# Minibinder substitutions against a Thorarchaeota exosome protein

The target is an exosome protein from a Thorarchaeota archaeon, possibly a single domain of it.

Target sequence: MTAPLRETNMSYFARVEARAYSRATEIVERVNAAVLNVFPEELRSKVQMTSTRTEGYNQIPIVVIAATTEDKPSSETTADYLLRTLSSTDRETLLSTIRQRLDDRCVLFIRLDKQAAYLGRLQLATESDVISIQLHIRQYPRCIQEKAITFIQERLAAAEG

Starting binder: QKKIKIKSLDDLDNFLLLAQASGGFVPKNVDVDSLEEFVKKYNLKNSFMSKDIKDTIKKLKKQ

Predicted complex (target, then binder):
Amino acid sequence: MTAPLRETNMSYFARVEARAYSRATEIVERVNAAVLNVFPEELRSKVQMTSTRTEGYNQIPIVVIAATTEDKPSSETTADYLLRTLSSTDRETLLSTIRQRLDDRCVLFIRLDKQAAYLGRLQLATESDVISIQLHIRQYPRCIQEKAITFIQERLAAAEG
Amino acid sequence: QKKIKIKSLDDLDNFLLLAQASGGFVPKNVDVDSLEEFVKKYNLKNSFMSKDIKDTIKKLKKQ
């Protein structure tokens, strides 16, 4: 059976990426924990985590900590968890700033406060020490900006109620 | 020595993250025109990244 598809009905979160840097003066395990707190507790054992030692600018040693979901169920669950767990004020901020955060590949960029995440609170960042989140939106047959904006608006509205 | 160019939101996000993690060091080989052009194109001057963008531009133009 092949059903005809509507473009808005085919939008979904296909991938979630969370990324943070651990400075040499930080405890890497705490940054790992902060990044994992972006993901629902039931998914944390399945998230693909990487830690990579590298050098930042001026050869300063850093660790890049990244976590991803790459399947639709996990990515949808994680994205909706994130949107639901943010405060109403933060969801309002996202709603009013979608266009600034959405790139030409339908990737939505969100920055969370890294220290708040370590403490178990998901909050939009107001300072530069952040966890960078990418919510990848899949649309058939391709990314259409206005459709992605409508999809995000619908998911933010759903998270409110 | 190659110039760092900012041509996408991902480029900008990575650049700002690295600058913060690098103790606030901003490399001198950044193509400031590409950064400013991208910021203008995406109206990011008054955005969720605006403080980091302003601080970075200030450092790059210092002296």

All structures and binding outcomes here are computed predictions, with no measured affinities behind them.

## 1. Tyr42Lys

Tyr42Lys improved predicted binding. Tyr42, in the binder's second helix, had made no steady contact. Lysine packed against the target's Gln100 and hydrogen bonded to the backbone of Arg99 and Leu102. Its long, flexible side chain ends in a charged donor suited to backbone carbonyls, which probably explains the gain. The substitution was kept.

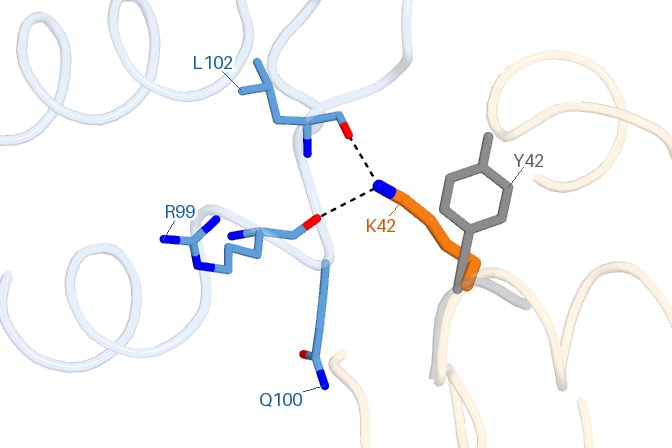
Tyr42Lys, with the old side chain in gray, the new one in orange, and target Arg99, Gln100 and Leu102 in blue. Dashes in these pictures mark polar contacts in a single prediction; the text counts only contacts that most of the models share.

## 2. Leu17Gln and Phe48Tyr

With Leu17Gln and Phe48Tyr added, the binder was predicted to bind more tightly. Leu17, in the first helix, had only packed against target Tyr21 and Ser132. Glutamine still touched Tyr21, packed on Val130, and hydrogen bonded to Arg19 and to the backbone of Arg19 and Val130. In a binder loop, Tyr48 retained phenylalanine's contacts with target Gln100, Arg101 and Arg111 but lost Phe109.

An amide that both donates and accepts hydrogen bonds seems the likelier source of the gain, though neither substitution was tested alone. Both were carried forward.

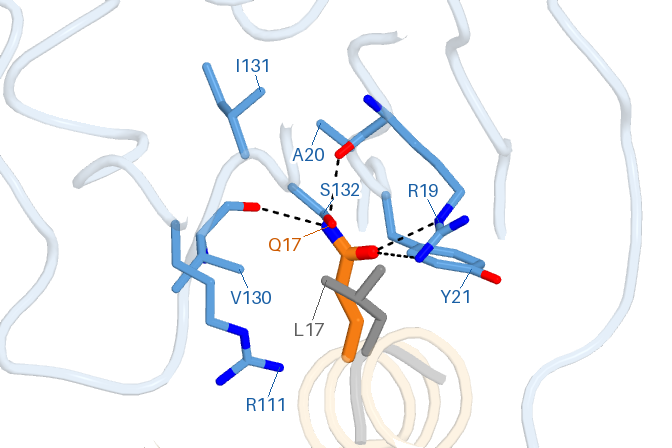
Leu17Gln among target Arg19, Tyr21, Val130 and Ser132.

## 3. Phe25Asn and Pro27Thr

Predicted binding was reduced by Phe25Asn and Pro27Thr, both in the loop after the first helix. Asn25 still touched target Tyr57 but lost Asn58, and Thr27 only grazed the Tyr57 ring on which proline had packed. Two polar residues may cover that ring less well, and removing proline may loosen the loop. The pair was dropped.

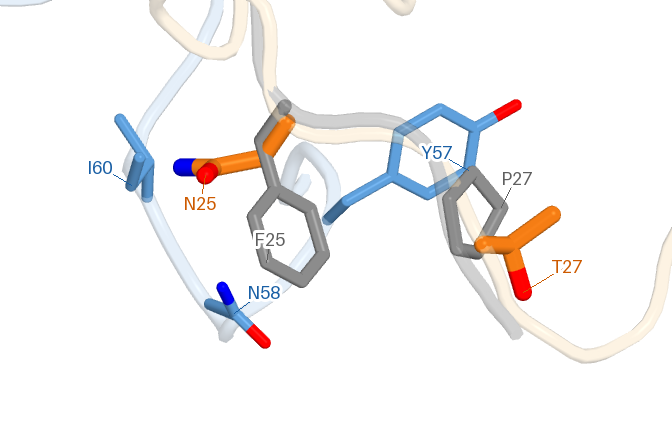
Phe25Asn and Pro27Thr with target Tyr57, Asn58 and Ile60.

## 4. Gln17Leu and Ser22Thr

The mutant carrying Gln17Leu and Ser22Thr was predicted to bind more weakly than the best design so far, and was discarded. Leucine returned to packing on target Tyr21 and Ser132, giving up glutamine's hydrogen bonds. Later in the same helix, Thr22 touched only target Gly56, losing serine's hydrogen bonds to Tyr57 and Asn58. The result fits a useful role for Gln17, but the branched threonine may share the blame.

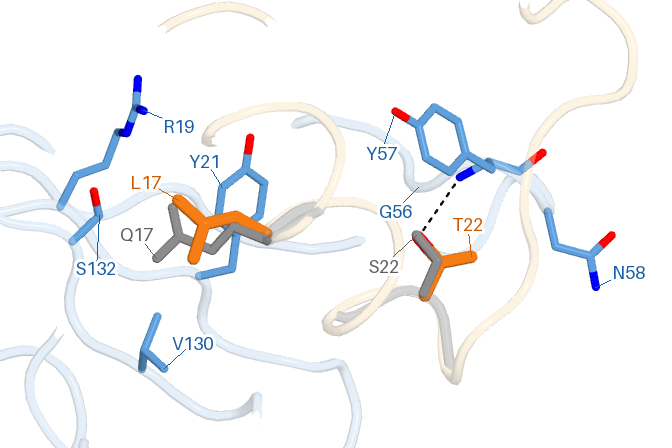
Gln17Leu and Ser22Thr with target Arg19, Tyr21, Gly56, Tyr57 and Val130.

## 5. Leu44Met

Leu44Met left predicted binding essentially unchanged. Both side chains packed against target Gln100 from a binder loop, suggesting that this spot accepts either a branched or an unbranched hydrophobic residue of this size. Leucine stayed.

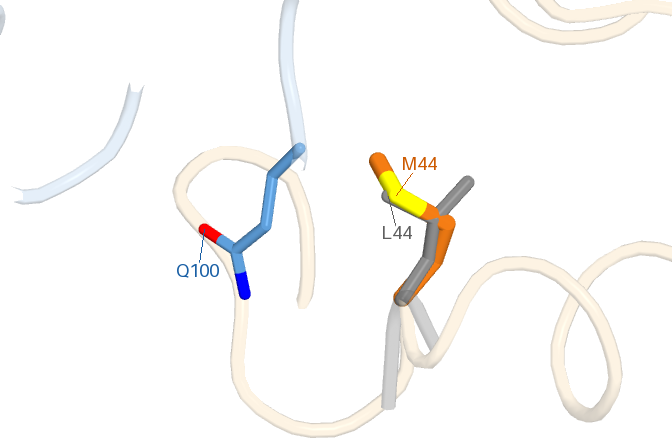
Leu44Met beside target Gln100.

## 6. Leu9Val

Leu9Val reduced predicted binding and was not kept. Leucine, early in the first helix, had packed against target Arg101, Asp103 and Phe109. The shorter valine no longer reached Arg101, and the backbone of binder Asp13 lost its hydrogen bond to target Arg111. Leucine probably fills this site better, and it also favors a helix more than valine does.

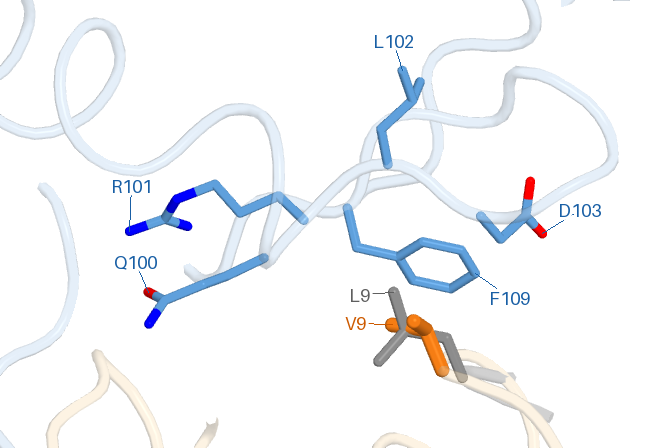
Leu9Val with target Arg101, Asp103 and Phe109.

## 7. Gln20Glu and Ala21Tyr

Together, Gln20Glu and Ala21Tyr weakened predicted binding, so neither was retained. Glu20 turned a hydrogen bond with target Arg23 into a salt bridge but lost contact with Asp129. Where alanine had simply rested on the target's Tyr21, the new tyrosine also reached Arg23 and hydrogen bonded to Lys114 and Asp129.

Those gains came with losses along the first helix, where binder Asn14 stopped packing on target Arg19 and Gln17 lost its bond to that residue's backbone. The bulky ring may have shifted the helix, though glutamate's part cannot be separated out.

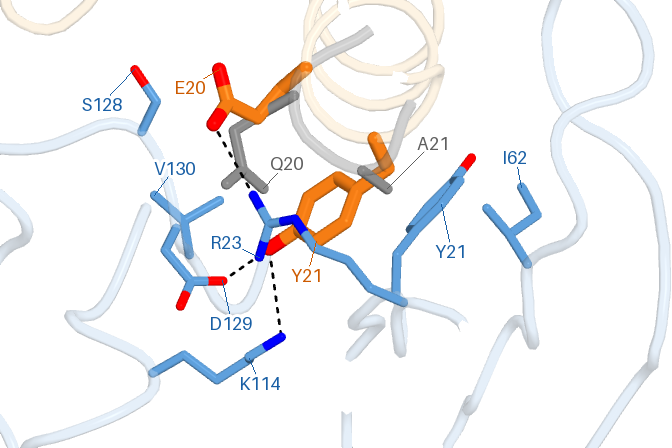
Gln20Glu and Ala21Tyr with target Tyr21, Arg23, Lys114 and Asp129.

## 8. Ile4Trp and Leu18Asn

Predicted binding fell with Ile4Trp and Leu18Asn. Isoleucine, near the binder's N-terminus, had packed on target Tyr57, which tryptophan hardly reached. In the first helix, Asn18 stayed against target Tyr21 and Tyr57 and added a hydrogen bond to the Tyr57 backbone. That bond may have been poor compensation for losing leucine's nonpolar surface next to aromatic rings, although either substitution could be responsible. Both were dropped.

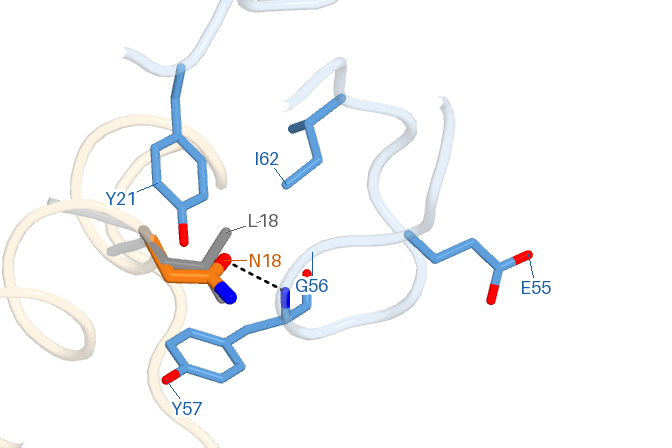
Leu18Asn with target Tyr21, Gly56 and Tyr57.

## 9. Ser22Ala

Ser22Ala made no real difference to predicted binding. Serine had packed on target Gly56 and Tyr57 and hydrogen bonded to Tyr57 and Asn58, whereas alanine only brushed Ile62. Binder Phe15 and Ala19 also lost contact with Tyr57, while Ala21 gained contact with Ile62. Serine's bonds therefore appeared dispensable, at least with a small replacement. The best design so far kept Ser22.

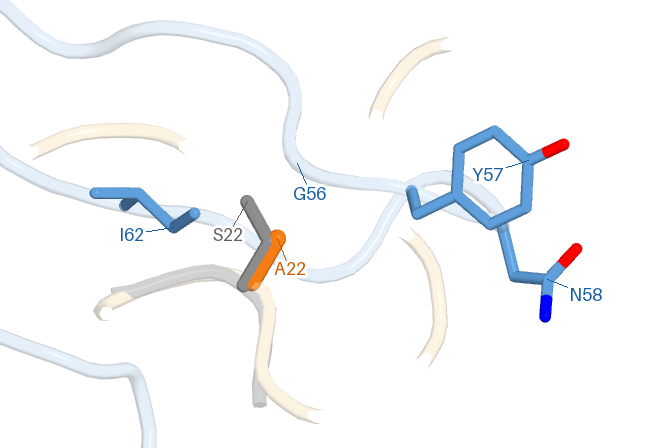
Ser22Ala near target Gly56, Tyr57, Asn58 and Ile62.

## 10. Asp13Ala and Pro27Val

Combining Asp13Ala with Pro27Val reduced predicted binding, and the mutant was set aside. From the first helix, Asp13 had formed salt bridges with target Arg19 and Arg111, hydrogen bonded to Ser132 and packed on Phe109. Alanine kept only faint contact with Arg19 and Ser132. Losing a carboxylate between arginines is a plausible cause, but Val27 also lost proline's contact with target Tyr57, as did binder Phe15, Leu18 and Ala19.

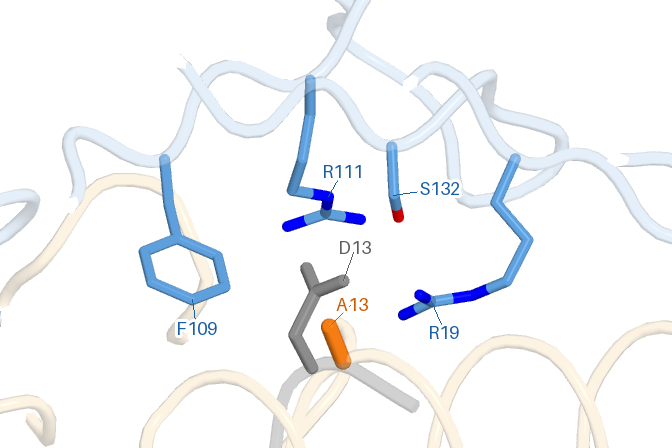
Asp13Ala with target Arg19, Phe109, Arg111 and Ser132.

## 11. Ala19Val and Phe25Ala

Ala19Val and Phe25Ala gave tighter predicted binding and became part of the best design so far. Val19, in the first helix, packed on target Tyr57 as alanine had, and Ala25 kept phenylalanine's contacts with Tyr57 and Asn58. With the partners unchanged, the contacts do not explain the gain, and neither substitution can be credited alone. An aromatic ring at binder position 25 was evidently unnecessary in this combination.

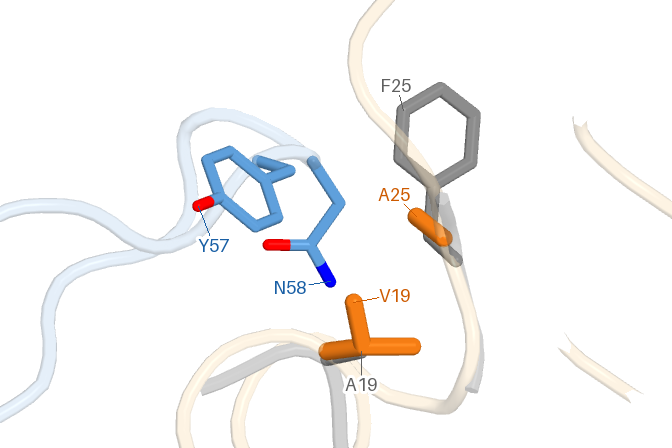
Ala19Val and Phe25Ala beside target Tyr57 and Asn58.

## 12. Asp52Gly

Predicted binding was unchanged by Asp52Gly. Aspartate, in the third helix, had made a salt bridge with target Arg111 and a hydrogen bond to Ser128, while glycine made no lasting contact. The bridge apparently added little, perhaps because binder Asp13 already paired with that arginine. Asp52 was retained.

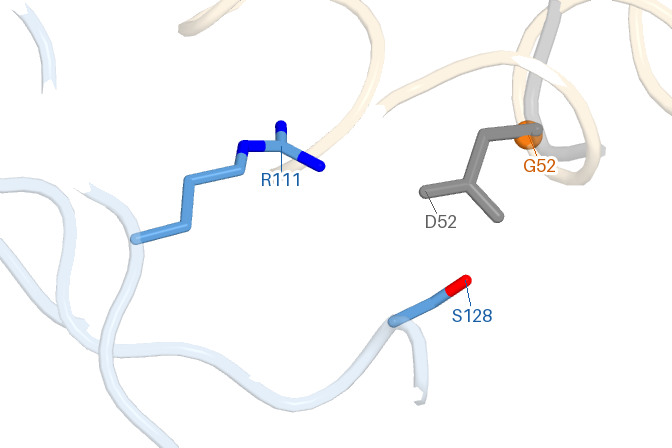
Asp52Gly with target Arg111 and Ser128.

## 13. Asn14Gln and Phe15Leu

With Asn14Gln and Phe15Leu in the first helix, predicted binding stayed about level. Gln14 still packed on target Arg19 but lost asparagine's hydrogen bonds to Arg19 and Tyr21. Leu15 touched target Tyr57 as phenylalanine had. Unless opposing effects cancelled, neither those bonds nor the binder's ring mattered much. The pair was not adopted.

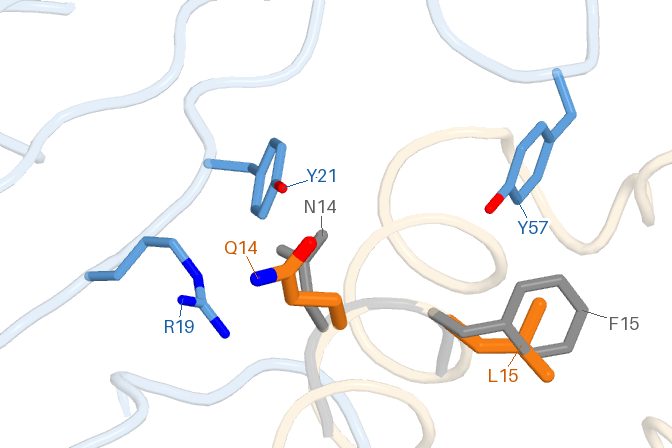
Asn14Gln and Phe15Leu with target Arg19, Tyr21 and Tyr57.

## 14. Asp10Arg and Gln20Ala

Asp10Arg and Gln20Ala, also in the first helix, had no clear effect on predicted binding and were not kept. Arg10 exchanged aspartate's salt bridge with target Arg19 for one with Glu17, while preserving the packing on Phe109 and the hydrogen bond to Gln134. The new bridge may have offset placing a positive charge near Arg19. Ala20 still touched target Ser128 but no longer reached Asp129.

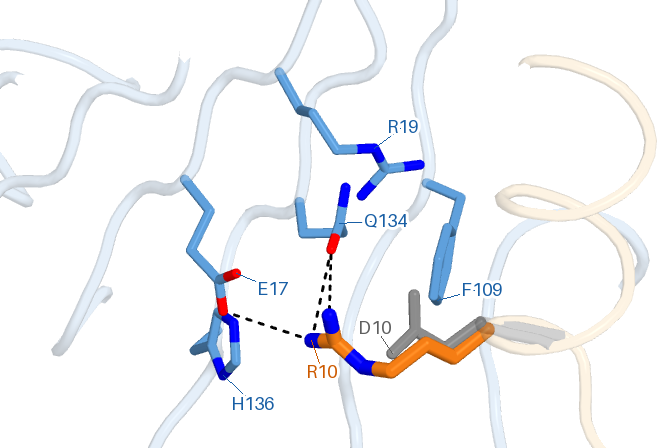
Asp10Arg with target Glu17, Arg19, Phe109 and Gln134.

## 15. Ser22Pro and Ala25Arg

Ser22Pro with Ala25Arg was predicted to bind far more weakly and was rejected. Pro22 touched target Arg23 in place of Gly56, Tyr57 and Asn58. Arg25 found no stable partner, and binder Phe15 and Val19 came away from Tyr57.

Because alanine had been tolerated at position 22, losing the serine hydroxyl is an unlikely explanation. Proline lacks the backbone NH that a helix relies on and may have distorted it, or the long, charged arginine may have fitted poorly.

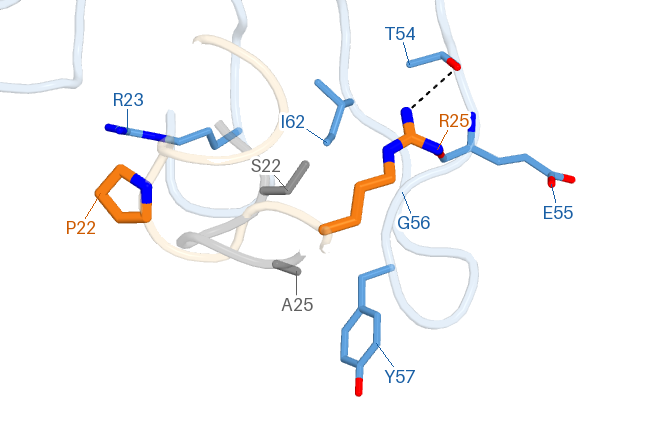
Ser22Pro and Ala25Arg, with the old binder overlaid on the new pose and target Arg23, Gly56 and Tyr57 drawn.

## 16. Ala21Lys and Met49Gln

A large drop in predicted binding followed Ala21Lys and Met49Gln. Lys21 lost alanine's contact with the target's Tyr21 and gained no steady replacement. Gln49, in a loop, hydrogen bonded to target Glu26 instead of packing on Arg111, and binder Asp13 lost its salt bridge to Arg111. These changes suggest that the binder shifted, possibly because lysine could not fit where alanine had sat, though Gln49 may have contributed. Neither was carried forward.

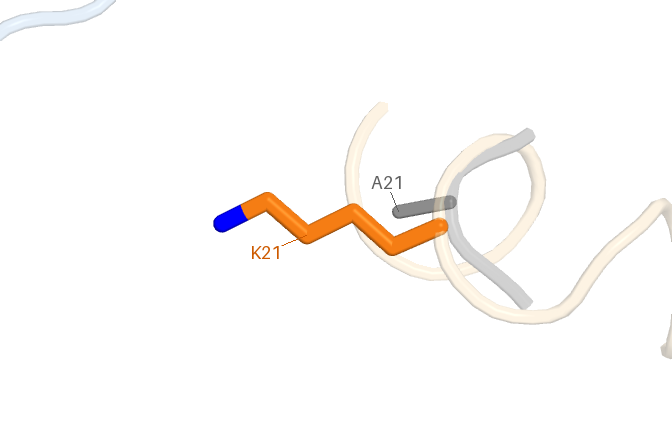
Ala21Lys, with the old binder overlaid on the new pose and no target residue near enough to draw.

## 17. Ala21Leu and Val26Ile

Ala21Leu and Val26Ile sharply reduced predicted binding and were discarded. Leucine packed on the target's Tyr21 and Arg23, but binder Gln17 lost its hydrogen bonds to target Arg19, gaining one to Ser132. In the loop, Ile26 lost valine's marginal contact with target Tyr57.

Aromatic, charged and aliphatic replacements for Ala21 had now all accompanied weaker predicted binding. That points to size as the problem, although each came with a second substitution.

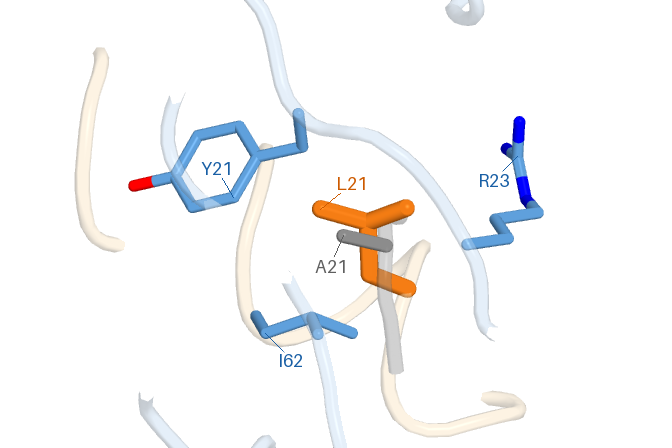
Ala21Leu with target Tyr21, Arg23 and Ile62.

## 18. Gln20His and Lys42Arg

Predicted binding held steady with Gln20His and Lys42Arg. His20 packed on target Ser128 and Asp129 as glutamine had, and Arg42 reproduced lysine's hydrogen bonds to the backbone of Arg99 and Leu102. Either long, positively charged donor seemed to suit that site. The best design so far was left as it was.

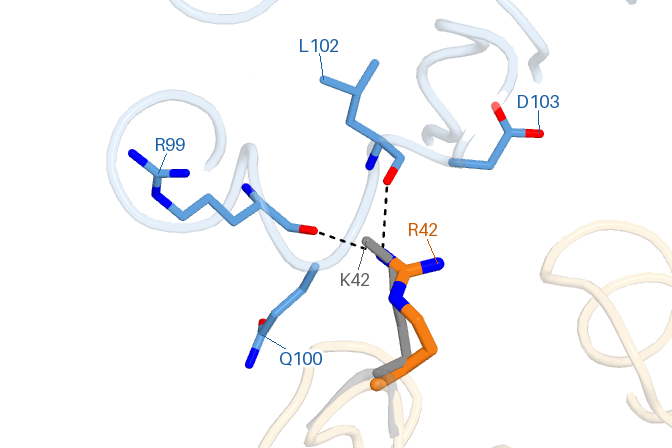
Lys42Arg with target Arg99, Gln100, Leu102 and Asp103.

## The final design and what the predictions favor

The best design overall was mutant 11, carrying Leu17Gln, Ala19Val, Phe25Ala, Tyr42Lys and Phe48Tyr. It was predicted to bind far more tightly than the starting binder, with a confidently modelled interface.

Final binder: QKKIKIKSLDDLDNFLQLVQASGGAVPKNVDVDSLEEFVKKKNLKNSYMSKDIKDTIKKLKKQ

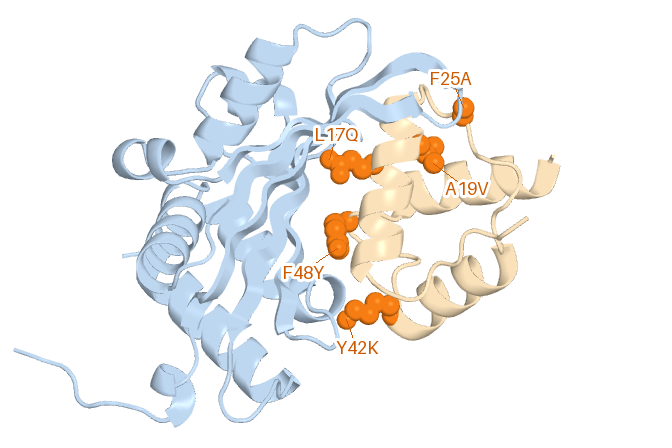
The final complex, with the target in pale blue, the binder in pale orange and side chains that differ from the start as orange spheres.

The predictions favored a first helix with leucine at position 9 against target Arg101 and Phe109, and lysine or arginine at binder position 42 to reach the backbone of target Arg99 and Leu102. Paired substitutions also supported, less directly, aspartate at 13 between target Arg19 and Arg111, and glutamine at 17 to bond with the backbone of Arg19 and Val130.

Around target Tyr21 and Tyr57, the favored binder residues were mostly nonpolar: Ile4, Leu18, Val19, Ala21, Ala25 and Pro27, again on evidence from pairs. Serine or alanine served at 22. Binder positions 10, 14, 15, 20, 44 and 52 each accepted a replacement with little predicted effect.

The predictions argued against shortening Leu9, removing the charge of Asp13, replacing Pro27, and introducing proline at 22 together with arginine at 25. Most consistently, they disfavored mutants with a large side chain at binder position 21, even when it made new contacts of its own.